Designing a minibinder against Holliday junction resolvase

The binder covers a surface of Holliday junction resolvase made of an exposed strand, the helices beside it and a nearby loop. Much of this surface is hydrophobic, with arginines along its border. All structures and binding effects described here come from computation, and none was measured.

Target sequence: MANPNKAKGDRYERDVLAVAIEAGFDEARRTRPGRVEDQGDIHLQRAALDILQTKDVASPNWREFLDGLADQKDRAQAETAALVVKRRGVGGRPALHLAVLHLDDYLRLIRRLRTMEEDLW

Starting binder, 63 residues: DEEEDVEPIVILLPDGSFALVFEFNGKGEQLRYYDKNGEYKFQSEVRPDIDEVLDELEDFLNQ

Predicted structure:
Amino acid sequence: MANPNKAKGDRYERDVLAVAIEAGFDEARRTRPGRVEDQGDIHLQRAALDILQTKDVASPNWREFLDGLADQKDRAQAETAALVVKRRGVGGRPALHLAVLHLDDYLRLIRRLRTMEEDLW
Amino acid sequence: DEEEDVEPIVILLPDGSFALVFEFNGKGEQLRYYDKNGEYKFQSEVRPDIDEVLDELEDFLNQ
């Protein structure tokens, strides 16, 4: 793999997978690159209920990435999808790791979370 | 790329704060930031793209 941008993207994808596993998604996995049917970079479960697309680029095409994520979500038939972006700071500021999603998807997530909390109480 | 219904986006930060980003029909982007308690704390100017409103947010957060 001679392309440094591809190597950088692959590394960030693996870093995000490790974070997901540490957060308790024991079956989280990377999807196979080069598949015809693109369903995102990471599935948080085998059933692909929650998917992630990762980006570590200098100038993200934010809305184009989110449009692509919506297509990936539809192909995977996922309930949620998020774009995970490493945004490098300038002037020695730390990098930010952002989870970016459409407002509807966020509201569905929050509504579902509140419903589960009501069931536990 | 017409004025299709452009849904606002949510950006989640690690400390539990978040931002909403709104597009103004090809005129630019504007960001509103809420702290971890959900209190509105900052609004960017309208800027040409999301990176510029995120730059304003980072400047605000580093004050």
């Amino acid at each position: 793999m001679a392309n440094p941008n591809k190597a950088k993207g692959d590394r960030y994808e693996r870093d995000v997978l490790a974070v997901a596993i540490e957060a308790g998604f024991d079956e989280a996995r990377r999807t196979r690159p080069g598949r015809v049917e693109d369903q995102g970079d990471i599935h948080l479960q085998r059933a692909a209920l929650d998917i992630l697309q990762t980006k570590d680029v200098a100038s993200p095409n934010w809305r184009e990435f989110l449009d692509g994520l919506a297509d990936q979500k539809d192909r995977a038939q996922a309930e949620t999808a998020a774009l995970v972006v490493k945004r490098r700071g300038v002037g020695g500021r730390p990098a930010l790791h952002l989870a970016v999603l459409h407002l509807d998807d966020y509201l569905r997530l929050i509504r579902r979370l509140r419903t589960m909390e009501e069931d536990l109480w | 790329d017409e004025e299709e219904d452009v849904e606002p986006i949510v950006i989640l930060l690690p400390d539990g704060s978040f931002a909403l980003v709104f597009e103004f029909n090809g005129k630019g982007e504007q960001l509103r930031y809420y702290d971890k308690n959900g209190e509105y704390k900052f609004q960017s100017e309208v800027r040409p793209d999301i990176d510029e409103v995120l730059d304003e947010l980072e400047d605000f957060l580093n004050q």

In the starting model, the binder's first strand pairs with the target's backbone at Ala99, Leu101 and Leu103. The binder's helix lies against target Trp62 and offers acidic side chains to target Arg87 and Arg93. Every mutation is in the binder, and each variant is built on and compared with the current lead, initially the starting design.

Variant 1. Is p.Ile9Tyr worth synthesizing if the goal is tighter binding? Prediction: No, it probably binds worse. Binder Ile9, on the first strand, packs against target Leu66 and Val100. With tyrosine there, the complex cannot be modelled reliably, so the ring's contacts are unknown. This version of the binder may accommodate the larger side chain poorly. The starting design remains the lead.

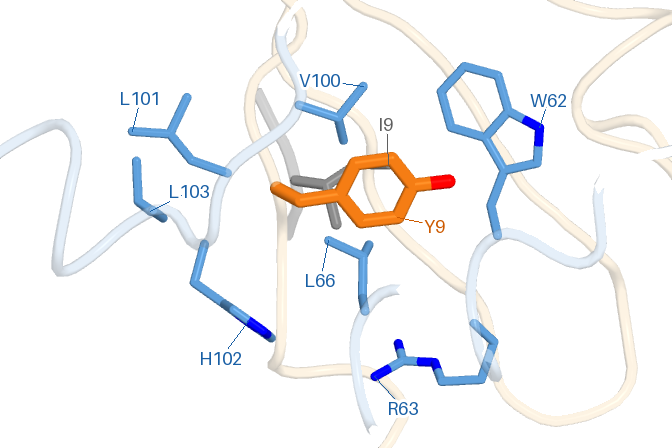
Close-up of p.Ile9Tyr near target Leu66, Val100 and His102, with the old side chain gray, the new one orange and the target's residues blue. The close-ups each come from a single predicted structure, whose polar contacts are dashed; some don't hold up in repeat predictions, and the text doesn't count them.

Variant 2. Does p.Ile9Trp/p.Asp51Trp leave the binder's affinity intact? Prediction: No, affinity drops sharply. Besides enlarging position 9, this pair removes Asp51 from the binder's helix, where it hydrogen-bonds to target Trp62 and forms a salt bridge with target Arg87. Tryptophan cannot supply that negative charge. No dependable pose emerges, and either mutation could be responsible. Both are discarded.

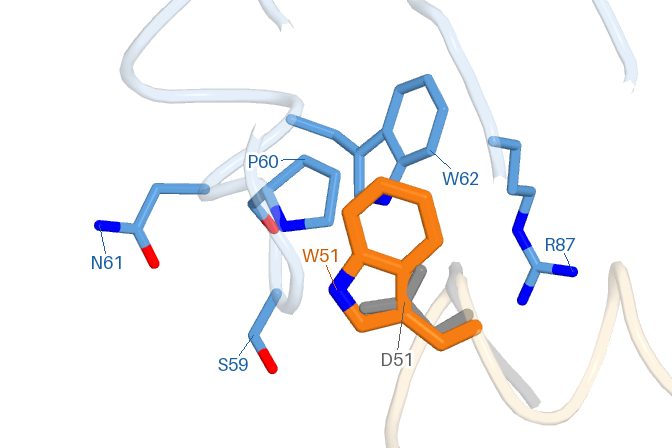
Close-up of p.Asp51Trp near target Trp62 and Arg87, with the variant laid onto the earlier design's pose.

Variant 3. Does p.Glu58Met gain or lose affinity for the target? Prediction: Neither; affinity is essentially unchanged. Glu58, on the binder's helix, pairs with target Arg87 and rests against target Leu96. Methionine gives up the charge pair but touches both Leu96 and Leu98, while binder Asp59 loses its salt bridge to target Arg93. Added hydrophobic contact plausibly offsets the lost electrostatics. The lead keeps Glu58.

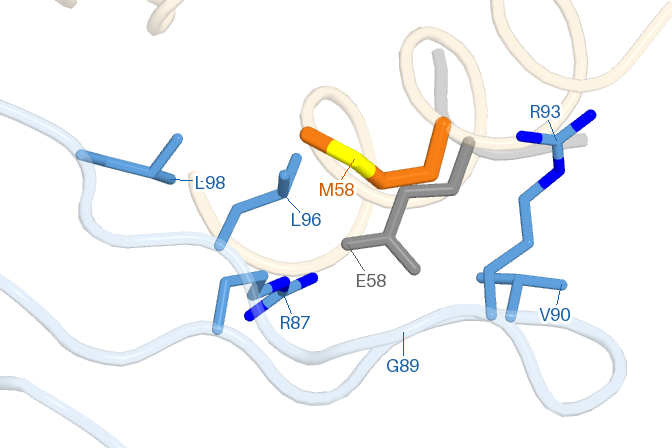
Close-up of p.Glu58Met with target Arg87, Arg93, Leu96 and Leu98.

Variant 4. Could p.Leu12Met/p.Glu29Gln give the binder a tighter hold? Prediction: No, a looser hold. Binder Leu12 makes a backbone hydrogen bond with target Ala99 and nestles against Ala99, Leu101 and Tyr106. Binder Glu29, on the third strand, forms a salt bridge with target Arg63. Methionine is more flexible than leucine and glutamine is uncharged, so either could matter, but the pose is too uncertain to tell. Neither is kept.

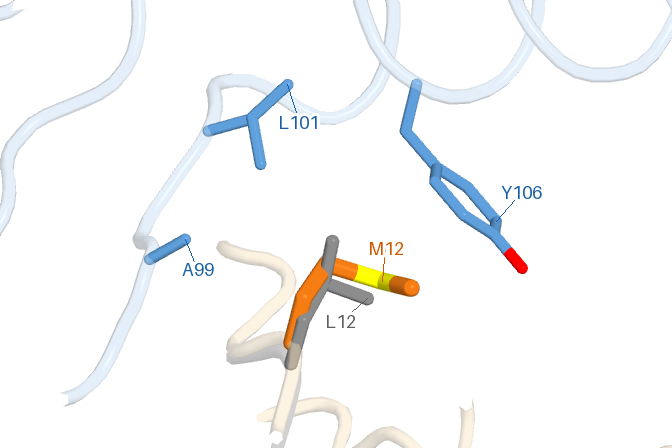
Close-up of p.Leu12Met with target Ala99, Leu101 and Tyr106.

Variant 5. Does p.Ile9Leu/p.Ile50Val improve binding? Prediction: No, it is roughly neutral. Leucine at binder position 9 keeps target Leu66 and Val100 and also reaches Arg63. On the binder's helix, the shorter Val50 still touches target Trp62 but no longer Arg63. These conservative swaps seem to redistribute contact with little net effect, and the lead stays as it is.

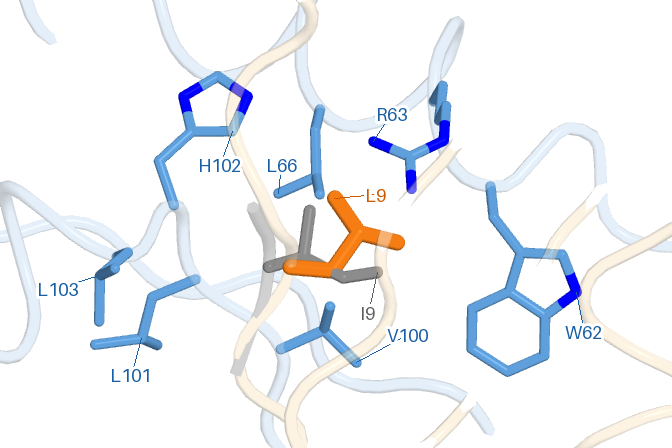
Close-up of p.Ile9Leu with target Arg63, Leu66 and Val100.

Variant 6. Is p.Pro8Lys/p.Asn62Phe worth making for tighter binding? Prediction: Yes, likely worth it. Binder Asn62, near the end of the helix, touches only target Arg93, whereas phenylalanine spreads across Arg93, Pro94 and Leu96. Binder Lys8 preserves the backbone hydrogen bond to target Leu103 but loses proline's packing there. Binder Glu7 also no longer sits close to the like-charged target Asp104. A flat ring covering the target's loop is an appealing explanation, though the two mutations are not tested separately. This variant becomes the current lead.

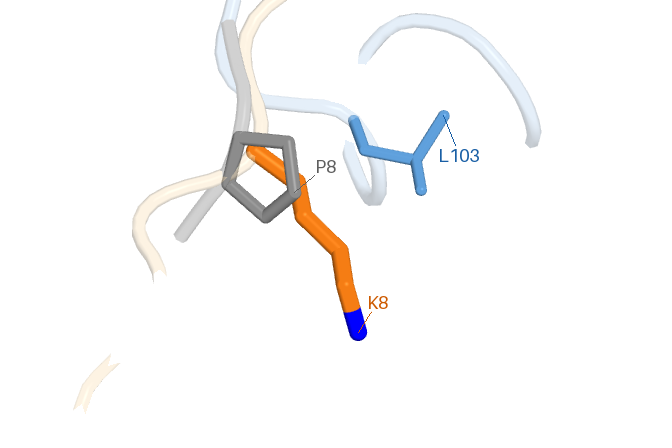
Close-up of p.Pro8Lys beside target Leu103.

Variant 7. Is affinity preserved with p.Ile9Tyr/p.Val10Ala? Prediction: Yes, affinity is intact. In the current lead, binder Ile9 touches target Leu66, Val100, Leu101 and His102; tyrosine retains only Leu66 and His102. Binder Ala10 keeps valine's backbone bond to target Leu101 and its contact with Tyr106, but loses Leu103. The surviving strand pairing may explain why thinner packing is tolerated. The lead is unchanged.

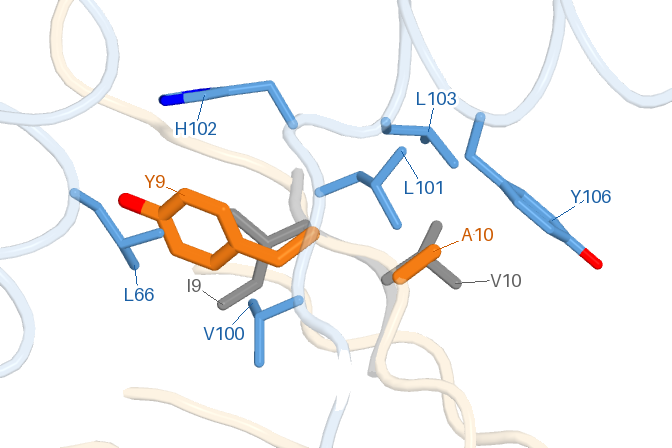
Close-up of p.Ile9Tyr/p.Val10Ala with target Leu66, Leu101, His102, Leu103 and Tyr106.

Variant 8. Does p.Ile9Tyr alone gain or lose affinity in the current lead? Prediction: Neither; affinity holds about steady. The ring again lies against target Leu66 and His102, giving up Val100 and Leu101, and binder Leu12 loses its packing on target Ala99. The mutation that was unfavorable in the starting design is thus tolerated alongside binder Lys8 and Phe62. It is not adopted here.

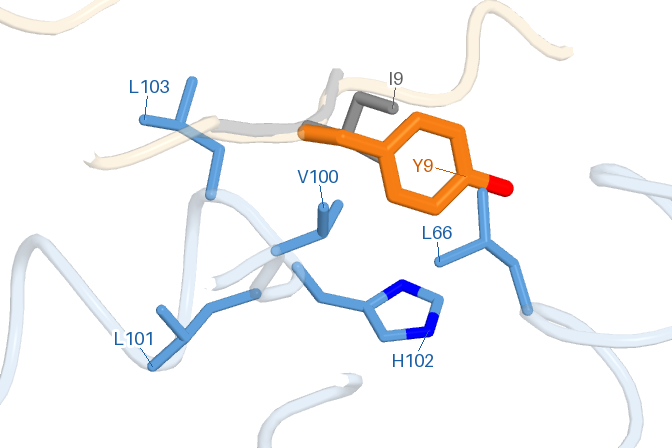
Close-up of p.Ile9Tyr with target Leu66, Val100, Leu101 and His102.

Variant 9. Could p.Lys8Thr/p.Leu12Lys tighten the hold on the target? Prediction: No, the hold loosens. Both binder positions take part in strand pairing, Lys8 with target Leu103 and Leu12 with target Ala99. The variant has no trustworthy pose. Putting a charge where leucine meets the nonpolar Ala99 and Leu101 is a likely cost, although threonine may contribute. The pair is dropped.

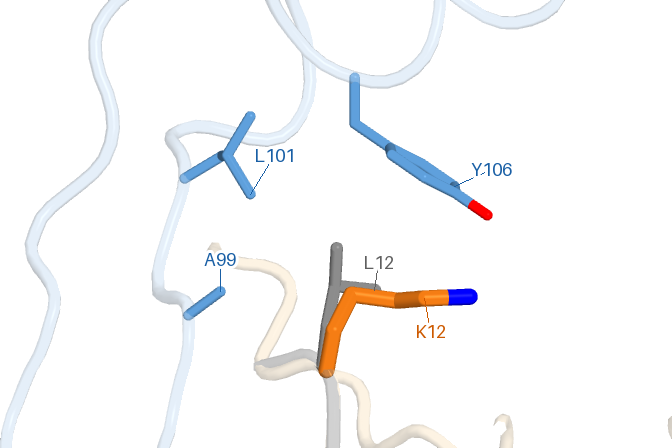
Close-up of p.Leu12Lys with target Ala99, Leu101 and Tyr106.

Variant 10. Does p.Asp59Glu/p.Phe62Trp improve binding to the target? Prediction: No, it makes binding worse. On the binder's helix, Glu59 maintains aspartate's salt bridge to target Arg93. Tryptophan at binder position 62 still covers target Arg93 and Pro94 but misses Leu96. The bulkier ring may fit the loop less well, though the longer acid could also carry a cost. The lead retains Asp59 and Phe62.

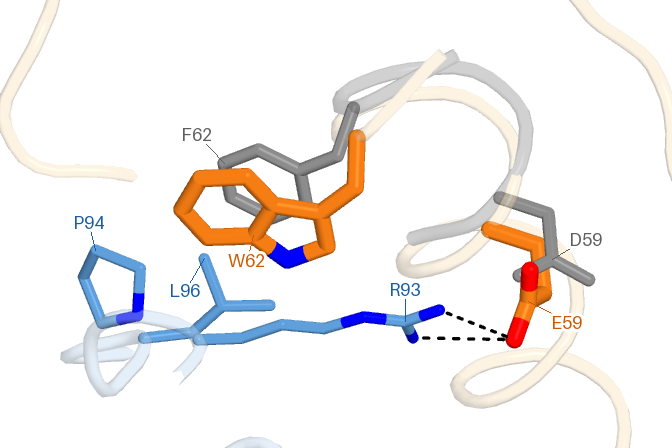
Close-up of p.Asp59Glu/p.Phe62Trp with target Arg93, Pro94 and Leu96.

Variant 11. Is p.Leu20Phe/p.Ile50Met worth synthesizing for tighter binding? Prediction: Yes, it probably binds better. Binder position 20, on the second strand, has no consistent contact with the target before or after. Binder Met50 leans on target Trp62, as isoleucine does. The contacts do not explain the gain; flexible methionine might fit the indole ring better, or phenylalanine might firm up the binder's own fold. Both mutations enter the current lead.

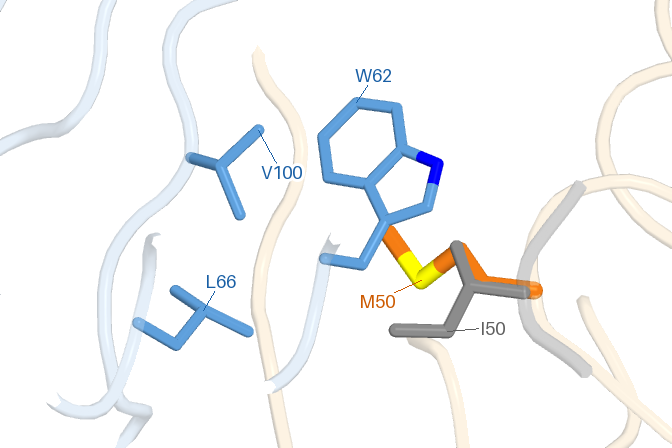
Close-up of p.Ile50Met with target Trp62, Leu66 and Val100.

Variant 12. Does p.Asp59Asn/p.Leu61Glu leave affinity intact? Prediction: No, affinity falls steeply. Asparagine removes the charge that binder Asp59 presents to target Arg93. Binder Leu61 only grazes target Leu96, but replacing it with an acid could disturb the packing of the binder's helix. No reliable pose is available to distinguish these possibilities. Neither mutation is carried forward.

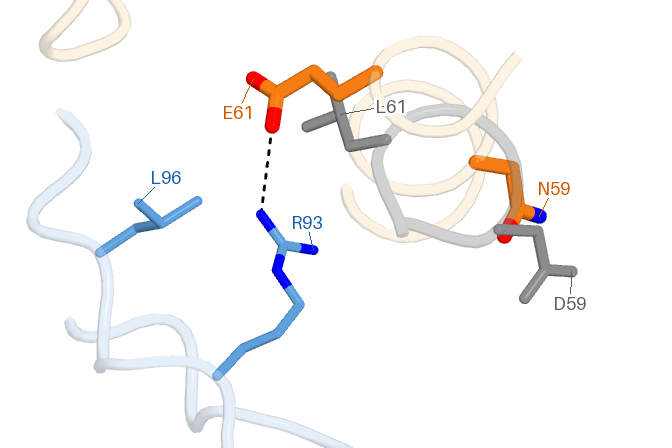
Close-up of p.Asp59Asn/p.Leu61Glu with target Arg93 and Leu96.

Variant 13. Does p.Leu12Ala/p.Asp55Asn gain or lose affinity? Prediction: It loses affinity. Binder Ala12 keeps the backbone bond to target Ala99 but no longer reaches Leu101. On the binder's helix, Asn55 makes a hydrogen bond to target Arg87 where aspartate makes a salt bridge. Binder Pro14 also loses touch with target His97. Reduced packing and the missing charge could both contribute, and the lead stands.

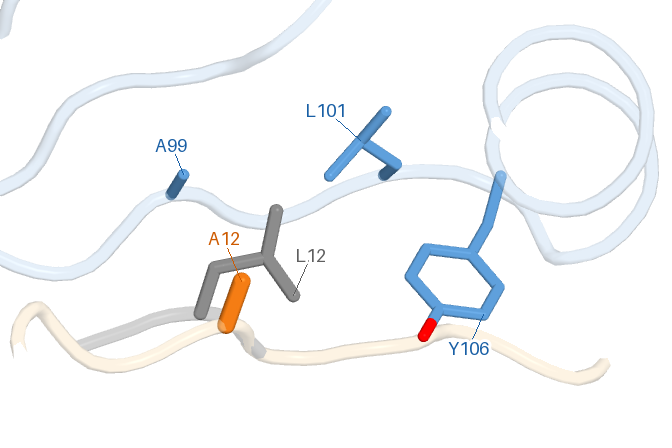
Close-up of p.Leu12Ala with target Ala99, Leu101 and Tyr106.

Variant 14. Could p.Ile9Tyr give the current lead a tighter hold? Prediction: Yes, a tighter hold. In this lead, binder Ile9 touches only target Leu66, and tyrosine adds His102. Binder Val10 trades target Leu103 for Leu101, and binder Leu12 gains target Tyr106. Tyrosine now extends the contact at position 9, whereas in variant 8 it narrows it, which suggests that its value depends on how the rest of the binder sits. This variant becomes the current lead.

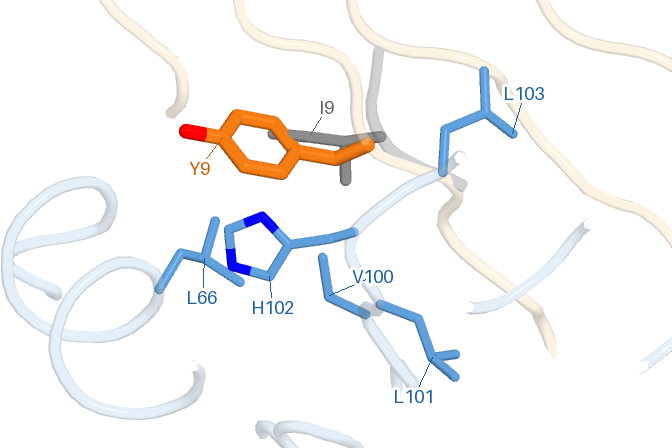
Close-up of p.Ile9Tyr with target Leu66, Val100 and His102.

Variant 15. Does p.Val10Ala improve binding? Prediction: No, the effect is about neutral. Alanine loses valine's side-chain contact with target Leu101 but preserves the backbone bond to it and still touches target Tyr106. Tested alone, this mutation suggests that binder position 10 serves mainly through its backbone. The lead keeps valine.

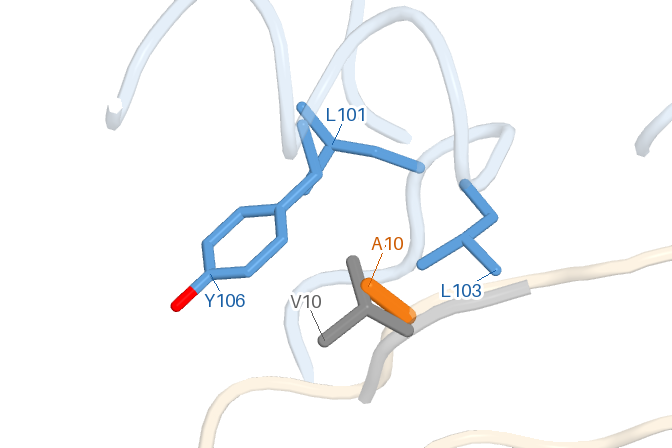
Close-up of p.Val10Ala with target Leu101, Leu103 and Tyr106.

Variant 16. Is p.Glu7Ala/p.Lys27Gln worth making if tighter binding is the aim? Prediction: Yes, likely worth it. Neither binder Glu7, in the loop before the first strand, nor Lys27, on the third strand, has a lasting target contact in the lead. Ala7 just brushes target Leu103, and Gln27 makes no consistent contact. Nearby, binder Tyr9 gains target Val100 and binder Val10 shifts from Leu101 to Leu103, while binder Lys8 and Phe20 lose their packing on Leu103. Lys8 also comes close to the like-charged target Arg63. These mixed shifts give no clear reason for the gain. Both mutations join the current lead.

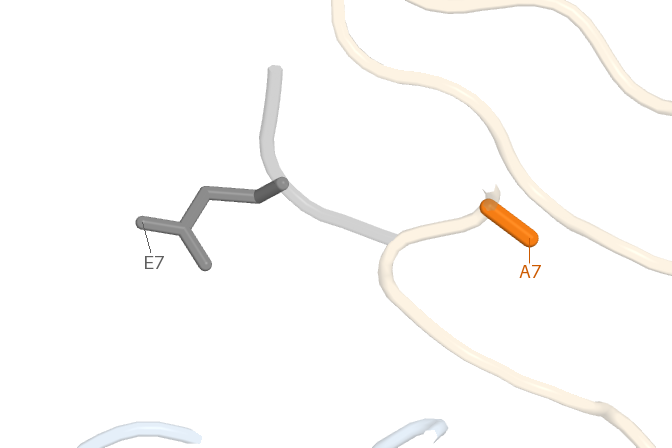
Close-up of p.Glu7Ala, with the old binder laid onto the new pose and no target residue near enough to be drawn.

Variant 17. Does affinity survive p.Val10Ala/p.Phe22Tyr? Prediction: Yes, affinity is intact. Binder Ala10 again keeps its backbone bond to target Leu101 and its contact with Tyr106, this time losing Leu103. Binder position 22, on the second strand, has no regular target contact with either ring. Binder Phe20 picks up target Tyr106, perhaps compensating for the smaller residue at position 10. The lead does not change.

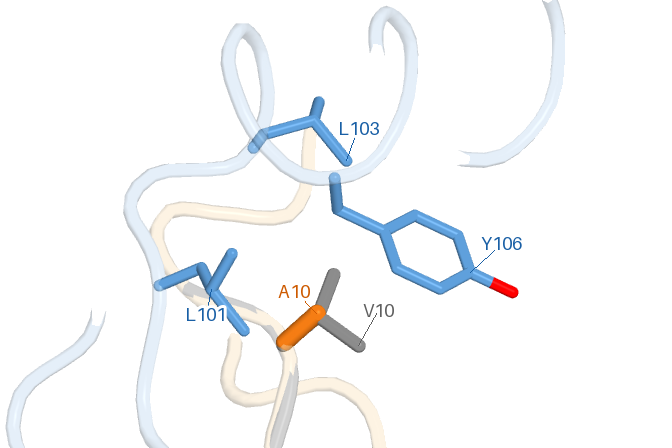
Close-up of p.Val10Ala with target Leu101, Leu103 and Tyr106.

Variant 18. Does p.Lys8Gly/p.Phe62Tyr gain or lose affinity for the target? Prediction: It loses affinity. Binder Gly8 retains the backbone bond to target Leu103 and removes the positive charge near target Arg63. Binder Tyr62 covers target Arg93, Pro94 and Leu96, just as phenylalanine does. The contacts therefore do not account for the loss. Glycine may make the strand too flexible, or the added hydroxyl may be poorly accommodated. Neither is kept.

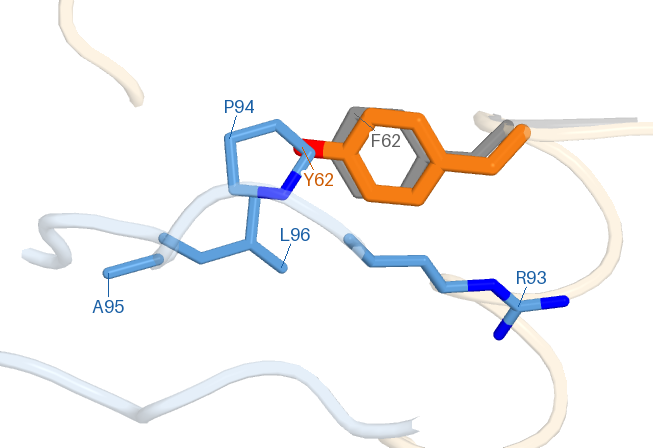
Close-up of p.Phe62Tyr with target Arg93, Pro94, Ala95 and Leu96.

The best design overall is variant 16, which carries p.Glu7Ala/p.Pro8Lys/p.Ile9Tyr/p.Leu20Phe/p.Lys27Gln/p.Ile50Met/p.Asn62Phe relative to the start. It is predicted to bind far better than the starting design, and its interface is modelled with confidence.

Final binder: DEEEDVAKYVILLPDGSFAFVFEFNGQGEQLRYYDKNGEYKFQSEVRPDMDEVLDELEDFLFQ

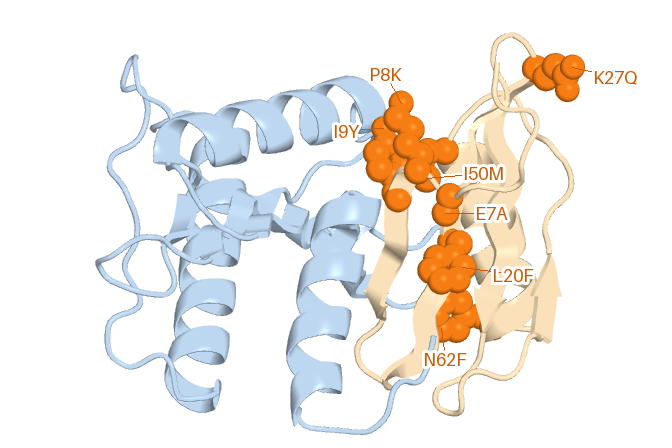
The whole final complex, with the target pale blue, the binder pale orange and the side chains that differ from the start shown as orange spheres.

For this target, the predictions favor a binder strand whose positions 8, 10 and 12 pair with the backbone of target Leu103, Leu101 and Ala99. That strand carries largely hydrophobic side chains: Ile11 against target Leu98 and Val100, Leu12 against Leu101, and either valine or alanine at position 10. Tyrosine at position 9, against target Leu66 and His102, is favored only once the other parts of the binder have changed, so a mutation set aside early can deserve another test.

On the binder's helix, the predictions favor Met50 and Leu54 against target Trp62, acids at 51 and 55 facing target Arg87, and Asp59 facing target Arg93. Position 58 accepts glutamate or methionine. Phenylalanine is the preferred cover at binder position 62 for target Arg93, Pro94 and Leu96.

They argue against replacing binder Leu12, removing the charge at 51, 55 or 59, putting glycine at 8 or an acid at 61, and exchanging Phe62 for tryptophan or tyrosine. Each of these cautions, like the support for Met50 and Phe62, comes from paired mutations, so the share of any single residue remains an inference.